# Exploring mutations in a minibinder for a bacterial ABC transporter substrate-binding protein

The target is a bacterial ABC transporter substrate-binding protein.

Target sequence: MTAAARVLRVGSALPDPPFEFRDGGAPAGFDVEFTRAVAQVLGVEWALVPYRGTDFNGIFDALADGEFDCIASGTTVTPQRRTRADFCAPYLVSGQSLAVDTSRHPGVRGVDDLGGLTVGVQHGNTSQPIVERLVAEGRAGAIRVYAYDRIGQALDDLSSGGCDAVMKLAPVLTWLARDRSHVEVVERGISREEIAVAVRTGDHALRERIESAQRTLAADGTLDRLRSKWLGIGEPKGGSL

Starting binder sequence: GKPPDSIVIDRRAFDIFREVANEYMSDEEFRANYAEYRNDLVSDLYAMEGEEAVSDLGDLTEEQLRKLFREFFDKHYG

Predicted starting complex, target first:
Amino acid sequence: MTAAARVLRVGSALPDPPFEFRDGGAPAGFDVEFTRAVAQVLGVEWALVPYRGTDFNGIFDALADGEFDCIASGTTVTPQRRTRADFCAPYLVSGQSLAVDTSRHPGVRGVDDLGGLTVGVQHGNTSQPIVERLVAEGRAGAIRVYAYDRIGQALDDLSSGGCDAVMKLAPVLTWLARDRSHVEVVERGISREEIAVAVRTGDHALRERIESAQRTLAADGTLDRLRSKWLGIGEPKGGSL
Amino acid sequence: GKPPDSIVIDRRAFDIFREVANEYMSDEEFRANYAEYRNDLVSDLYAMEGEEAVSDLGDLTEEQLRKLFREFFDKHYG
């Protein structure tokens, strides 16, 4: 966003509920409401620009090419990604988790039980290198790398036999498992991941403006309300993120 | 045709990938940069179209895997 810009253009890779998805065609989720609130604090309009590549990390190329001003897409800060974008202060801490269909795999309780099994991940996600290492070490049988927008298929495959487990950030698996009989999140906290808005490398002005708006939204209780609404943070009962 | 919905890679395929990489670089260099090489490989597999498209590396013979991986390393590092 330039100094004269009247629109904050937000790049997001959909679907990734509860962070960003479509509800009756309209954008919904934590990242949608959060970045709308940021735009309101900044006194600018808000626009969502969907990223549609099969590899999530292509979103950083789209950012560099000027397709949008920032990324808010459940995005974990990593050293590799810091070479491709500047990150604002984290607004959430989460971690990779593991889901299985318990009718097919009643004995799988975590990553130590994946011998010979096929584990699904989304291309470009931070779960991918974790599972690739497990396979290379003989601790899992294979990795199934789904195109980023196929997370729903990955969850369906848990029951149909297309994969035996899926690794993804806990809020996403918790959300997607709600309506799938026998699909359960069996392990959480496989990693610790800081989630933040990314801006184009060197766009210090926009980063500082977004961070200032984020501090306002933290101080006035908006961030806590959004975490509670979409993620259940604030009074968790029976689980963690 | 169109890109596959998913790519399957088993341990045998990863082992052969490492063996072929050692034709181009030291094993130490491969291990230090493994994440980059595997990400590039998966991206190339998604970009394949038509009859050459592969969605499950377990379906390939060892000869086919070595050919695929040599073409990969020639393209990116040759």

All structures and binding effects described here are computed, and none has been tested by experiment.

## Round 1: Val42Asn

Can a polar amide replace valine in the binder's second helix? Predicted binding is reduced, so the starting design remains the incumbent, the best so far. Asn42 touches target His123 and Val145 as valine does, and binder Tyr34 and Asn39 even gain contacts. The likely cost is holding a polar group against the nonpolar Val145.

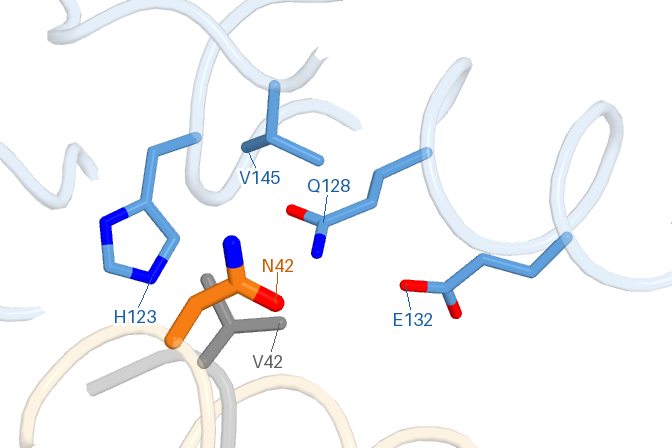
Val42Asn, with the old side chain in gray, the new one in orange, and target residues including His123 and Val145 in blue. The close-ups each come from a single predicted structure, whose polar contacts are dashed; some don't hold up in repeat predictions, and the text doesn't count them.

## Round 2: Ile9Asn + Tyr34Arg

What happens with asparagine in the binder's strand and arginine in its second helix? Predicted binding is greatly reduced, and the pair is dropped. In the incumbent, Ile9 shares a backbone hydrogen bond with target Ile143, while Tyr34 grazes target Glu132. The variant cannot be placed reliably on the target. Asparagine suits strands less well than isoleucine, but either mutation could be responsible.

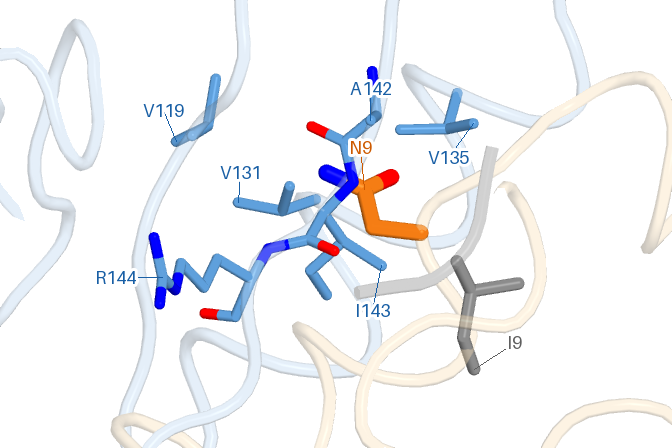
Ile9Asn laid onto the incumbent's pose, with target Val135, Ala142 and Ile143.

## Round 3: Ser6Asp

How does a negative charge fare in the binder's strand? It sharply reduces predicted binding, and serine stays. Ser6 hydrogen-bonds to target Arg144 and lies against both it and Tyr146, whereas the variant has no dependable binding geometry. An acid near arginine looks attractive, so the contacts do not explain the loss. Aspartate's poor fit to strand structure is one possibility.

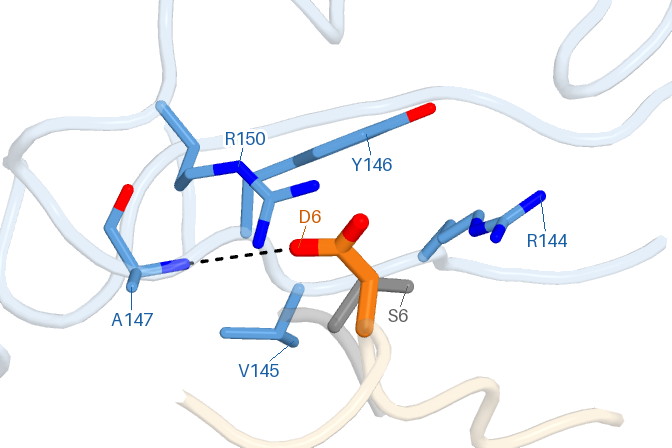
Ser6Asp with target Arg144, Tyr146 and Arg150.

## Round 4: Tyr34Phe

Does removing a hydroxyl from the second helix matter? Predicted binding is improved, and this variant becomes the incumbent. Where Tyr34 only brushes target Glu132, Phe34 settles against it. Glutamate has a nonpolar stem beneath its charged tip, and the plain ring may fit there more easily.

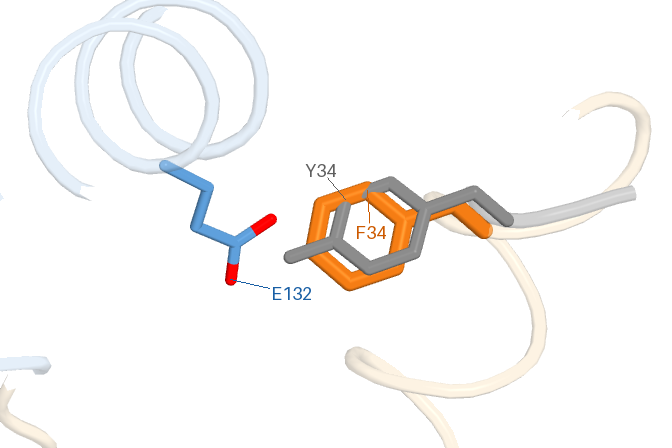
Tyr34Phe beside target Glu132.

## Round 5: Pro3Leu + Ile7Met

What about leucine in the binder's opening loop and methionine in its strand? Predicted binding is greatly reduced, and neither is kept. Position 3 has no lasting target contact before or after. Met7 retains the backbone hydrogen bond to target Val145, and binder Asp10 gains contact with target Ala142. These contacts leave the loss unexplained, though replacing rigid proline and branched isoleucine may loosen the segment.

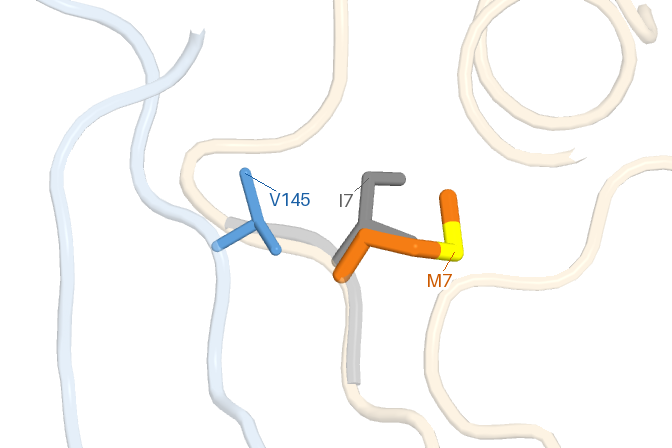
Ile7Met beside target Val145.

## Round 6: Ser6Tyr + Asn39His

Is there room for new rings in both the strand and the second helix? Together they strongly reduce predicted binding, so the incumbent stands. The mutations replace two hydrogen-bonding residues: Ser6, which bonds to target Arg144, and Asn39, which bonds to target Asp55. No trustworthy arrangement of the new complex emerges, and neither mutation can be singled out.

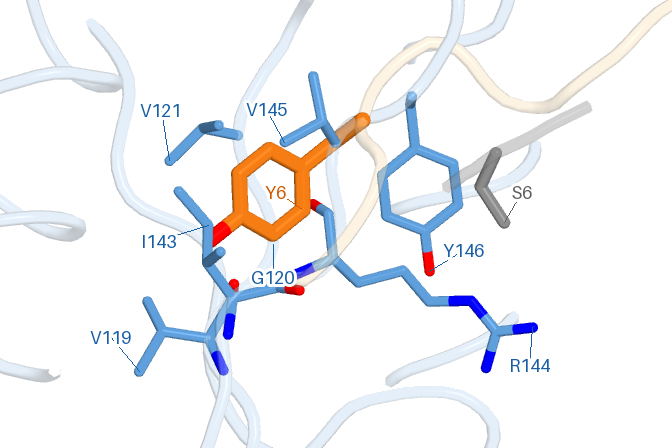
Ser6Tyr superimposed on the incumbent's pose, with target Arg144 and Tyr146.

## Round 7: Arg31Glu + Arg38Met

What follows when two arginines in the second helix become an acid and a nonpolar residue? Predicted binding is greatly improved, and both mutations are carried forward.

Arg31 has no stable partner on the target, but Glu31 forms a salt bridge with target Arg133. Met38 gives up arginine's salt bridge to target Glu132 and its contact with Pro129, yet still rests against Glu132. Binder Arg11 also gains contact with target Val135 and Ala136, and binder Phe34 with Ala136. Better charge matching and closer nonpolar packing may both contribute, though their shares cannot be separated.

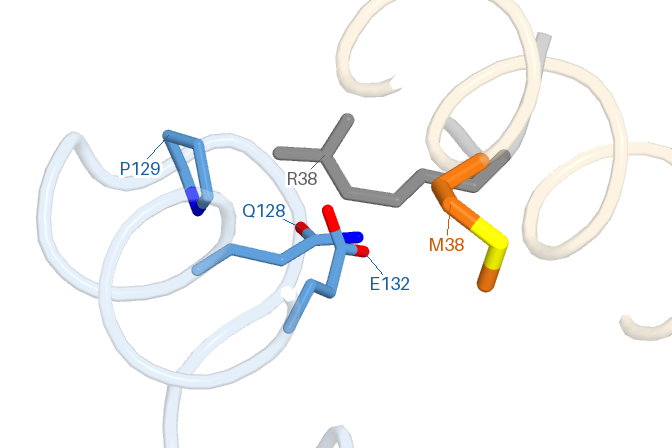
Arg38Met with target Gln128, Pro129 and Glu132.

## Round 8: Asp5Arg + Asn39Tyr

How does a charge reversal in the opening loop combine with tyrosine in the second helix? Predicted binding is essentially unchanged, and the incumbent stays. Arg5 loses aspartate's salt bridge to target Arg150 and its backbone hydrogen bond to Ala147. Tyr39 keeps a hydrogen bond to target Asp55 and adds packing against Asp55 and His123. The changes may offset each other, or both may matter little.

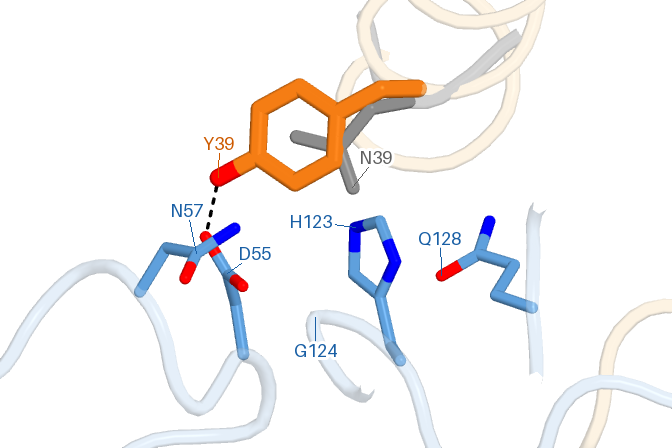
Asn39Tyr with target Asp55, Asn57 and His123.

## Round 9: Phe14Ala

What does trimming a large ring from the first helix do? It leaves predicted binding about unchanged, and alanine is not adopted. Phe14 lies against target Glu132, Val135 and Ile143, whereas Ala14 scarcely reaches Val135. Binder Arg11 also loses contact with target Ala136. The ring apparently contributes less than its contacts suggest.

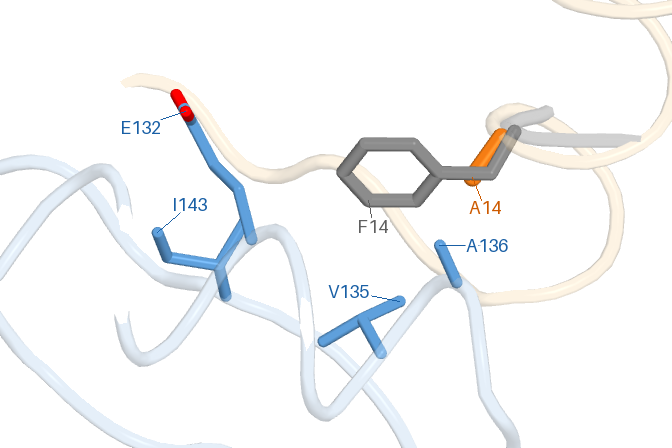
Phe14Ala with target Glu132, Val135 and Ile143.

## Round 10: Ser6Tyr + Ala35Ser

What if the strand tyrosine comes with serine in the second helix? Predicted binding is roughly unchanged, and the pair is set aside. Tyr6 touches target Arg144 and Tyr146 without serine's hydrogen bond, while position 35 still only skims target Pro129 and Glu132. Elsewhere, binder Pro3 reaches target Thr54, binder Arg18 nears the like-charged target Arg133, and binder Asn39 loses its bond to target Asp55. Compared with round 6, this suggests that tolerance of Tyr6 depends on the surrounding sequence.

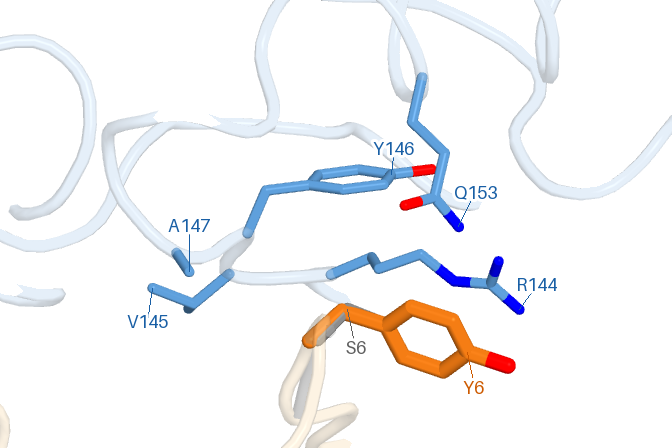
Ser6Tyr with target Arg144, Val145 and Tyr146.

## Round 11: Arg11Lys

Are the two basic side chains interchangeable in the first helix? Nearly so: predicted binding is about unchanged, and arginine remains. Lys11 touches target Gly138 instead of Val135 and Ala136. Both residues share a backbone hydrogen bond with target Gly141, and that bond and the preserved charge may explain the tolerance.

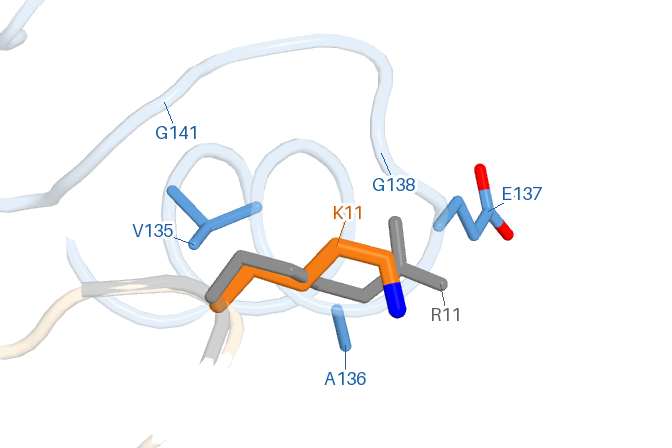
Arg11Lys with target Val135, Ala136, Gly138 and Gly141.

## Round 12: Ile7Tyr + Asp10Glu

How does the binder respond to a ring in its strand and a longer acid in the following loop? Predicted binding is reduced, and both are discarded. Tyr7 keeps the backbone bond to target Val145, and Glu10 turns a glancing contact with target Ala142 into a closer one. Nothing in these contacts explains the decline. As in round 5, losing the strand-favoring isoleucine is a plausible but unisolated cause.

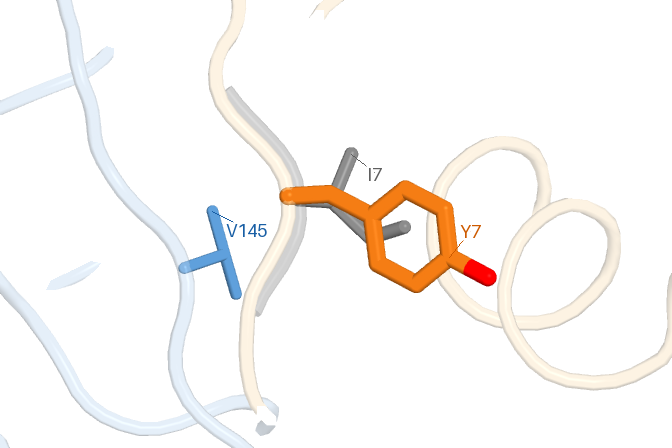
Ile7Tyr beside target Val145.

## Round 13: Ala35Thr + Met38Trp

Does extra bulk on the second helix make a difference? Predicted binding is virtually unchanged, so the incumbent holds. Thr35 meets target Pro129 more fully than alanine does, and Trp38 takes over methionine's contact with target Glu132. Binder Pro3 gains a contact and Arg11 loses one, while Asn39 and Ser43 lose hydrogen bonds to target Asp55 and His123, respectively. The bulk seems merely to redistribute contacts.

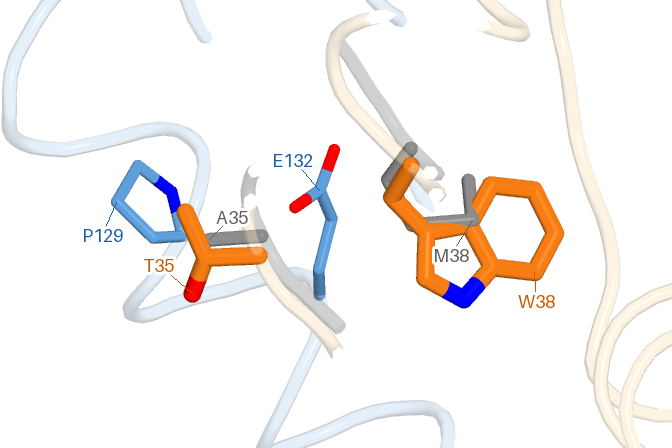
Met38Trp and Ala35Thr with target Pro129 and Glu132.

## Round 14: Phe14Ile + Tyr46Leu

What comes of exchanging an aromatic residue in each helix for a branched aliphatic one? Predicted binding is improved, and the pair joins the incumbent.

Ile14 sits against target Val135 and Ala136, giving up the ring's contacts with Glu132 and Ile143. Leu46 stays against target His123 and Ala147 but lacks tyrosine's hydrogen bonds to the backbone of Val145 and Ala147. Binder Asn39 gains a bond to target Asn57, while binder Arg11 loses its backbone bond to target Gly141 and binder Phe34 leaves Ala136. The smaller side chains may seat the helices more comfortably, although neither can be credited alone.

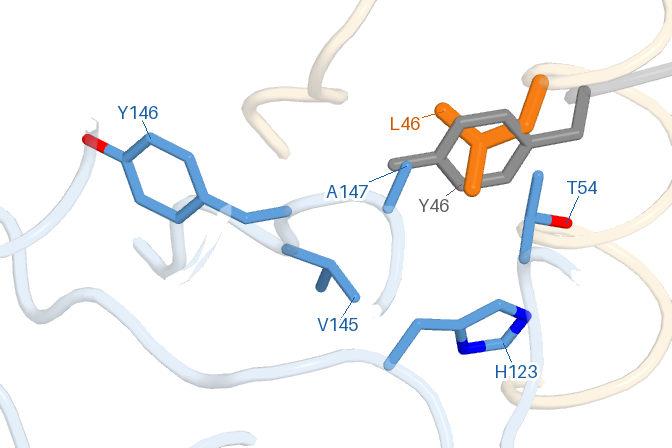
Tyr46Leu with target His123, Val145 and Ala147.

## Round 15: Ser6Pro + Asn39His

What is the effect of proline in the strand alongside histidine in the second helix? Predicted binding remains about unchanged, and neither is retained. Pro6 touches target Arg144 and Tyr146 without a hydrogen bond. Binder Asp5 lets go of target Ala147 and Arg150, and binder Pro3 now meets Arg150. His39 preserves the bonds to target Asp55 and Asn57 and adds packing against Asp55, which may help compensate.

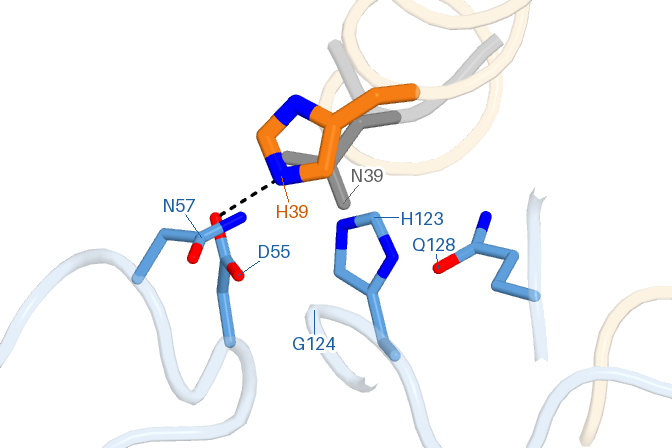
Asn39His with target Asp55, Asn57 and His123.

## Round 16: Asp5Gln + Ala35Arg

Suppose the opening loop loses an acid and the second helix gains a base: what changes? Predicted binding is effectively unchanged, leaving the incumbent in place. Gln5 keeps the backbone bond to target Ala147 and still touches Arg150, without the salt bridge. Arg35 leans on target Pro129, while binder Asn39 loses its bond to target Asn57. Once again, the salt bridge at position 5 appears dispensable.

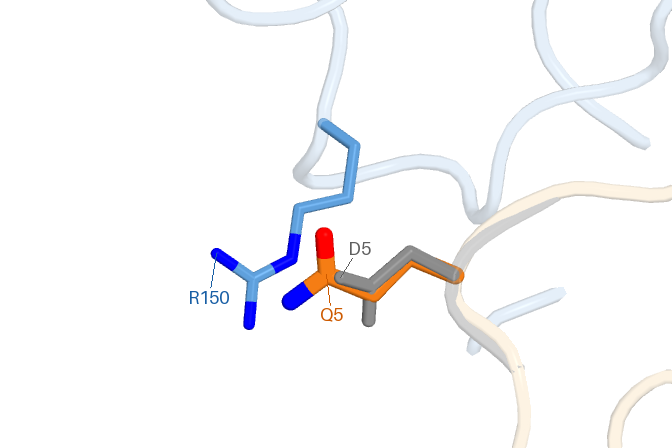
Asp5Gln beside target Arg150.

## Round 17: Asn39His + Ser43Lys

How do histidine and lysine fare one turn apart on the second helix? They leave predicted binding about unchanged and are not carried forward. His39 bonds to target His123 as well as Asp55 and Asn57. Lys43 trades serine's hydrogen bonds to Asp55 and His123 for packing against both and a salt bridge to Asp55. The new polar interactions may only repay the cost of displacing water.

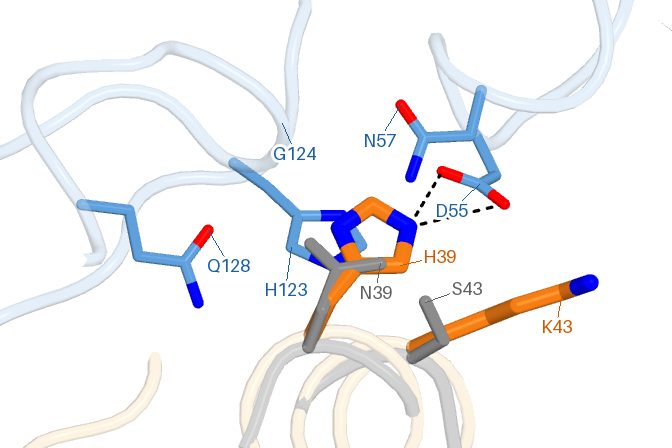
Asn39His and Ser43Lys with target Asp55, Asn57 and His123.

## Round 18: Ser6Asp + Val42Arg

What results from aspartate in the strand together with arginine in the second helix? Predicted binding is greatly reduced, and the incumbent is kept. Asp6 exchanges serine's hydrogen bond for salt bridges to target Arg144 and Arg150. Arg42 keeps valine's contacts and adds a bond to target His123. However, binder Asn39 and Ser43 lose their bonds to target Asp55, and Asn39 also loses target Asn57. Rounds 1 and 3 suggest that both mutations may be costly, one straining the strand and the other putting polarity against target Val145.

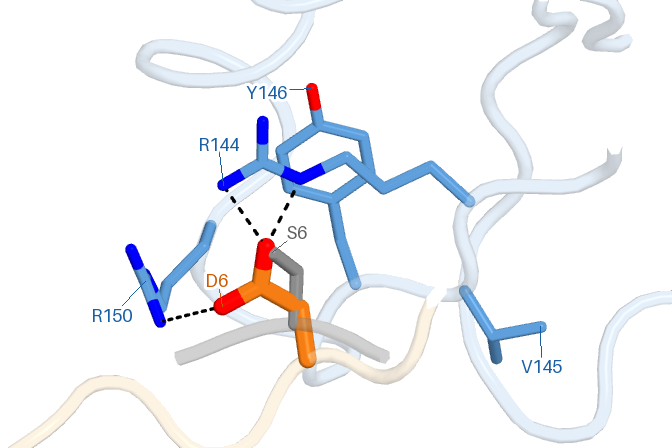
Ser6Asp with target Arg144, Tyr146 and Arg150.

## The design with Phe14Ile + Arg31Glu + Tyr34Phe + Arg38Met + Tyr46Leu

The round 14 variant is the best overall. Its interface is modeled with confidence, and its predicted binding is greatly improved over the start.

Final binder sequence: GKPPDSIVIDRRAIDIFREVANEYMSDEEFEANFAEYMNDLVSDLLAMEGEEAVSDLGDLTEEQLRKLFREFFDKHYG

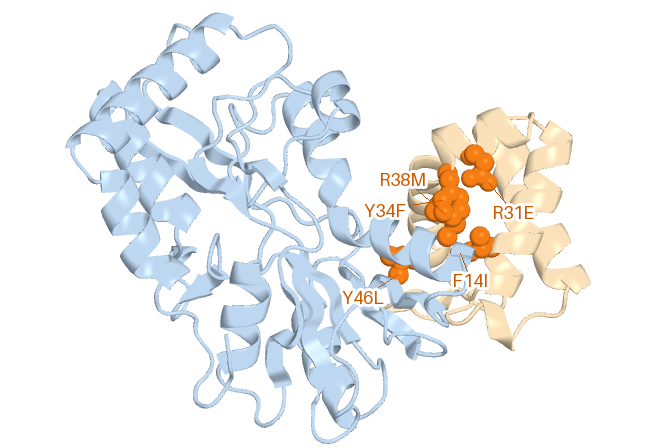
The whole final complex, with the target in pale blue, the binder in pale orange and the side chains that differ from the start as orange spheres.

## What this target wants from a binder

The predictions favor a binder strand whose backbone pairs with target Val145 and Ile143 through positions 7 and 9. Isoleucine is the safest choice at both, although every replacement comes with a second mutation. Serine suits binder position 6, where tyrosine and proline are tolerated in some combinations.

On the helices, the predictions favor nonpolar side chains: Phe34 and Met38 against target Glu132, Val42 against target His123 and Val145, and, as a pair, Ile14 against target Val135 and Ala136 with Leu46 against target His123 and Ala147. Glu31 with Met38 is much preferred to two arginines, although the salt bridge to target Arg133 is not among the final design's steady contacts. Binder Asn39 and Ser43 provide polar partners around target Asp55, while binder positions 5, 11, 14 and 35 appear permissive.

The predictions argue against aspartate at binder position 6, polar or charged residues at 42, and giving up the strand's isoleucines. Extra hydrogen bonds or salt bridges alone are no assurance of improved predicted binding.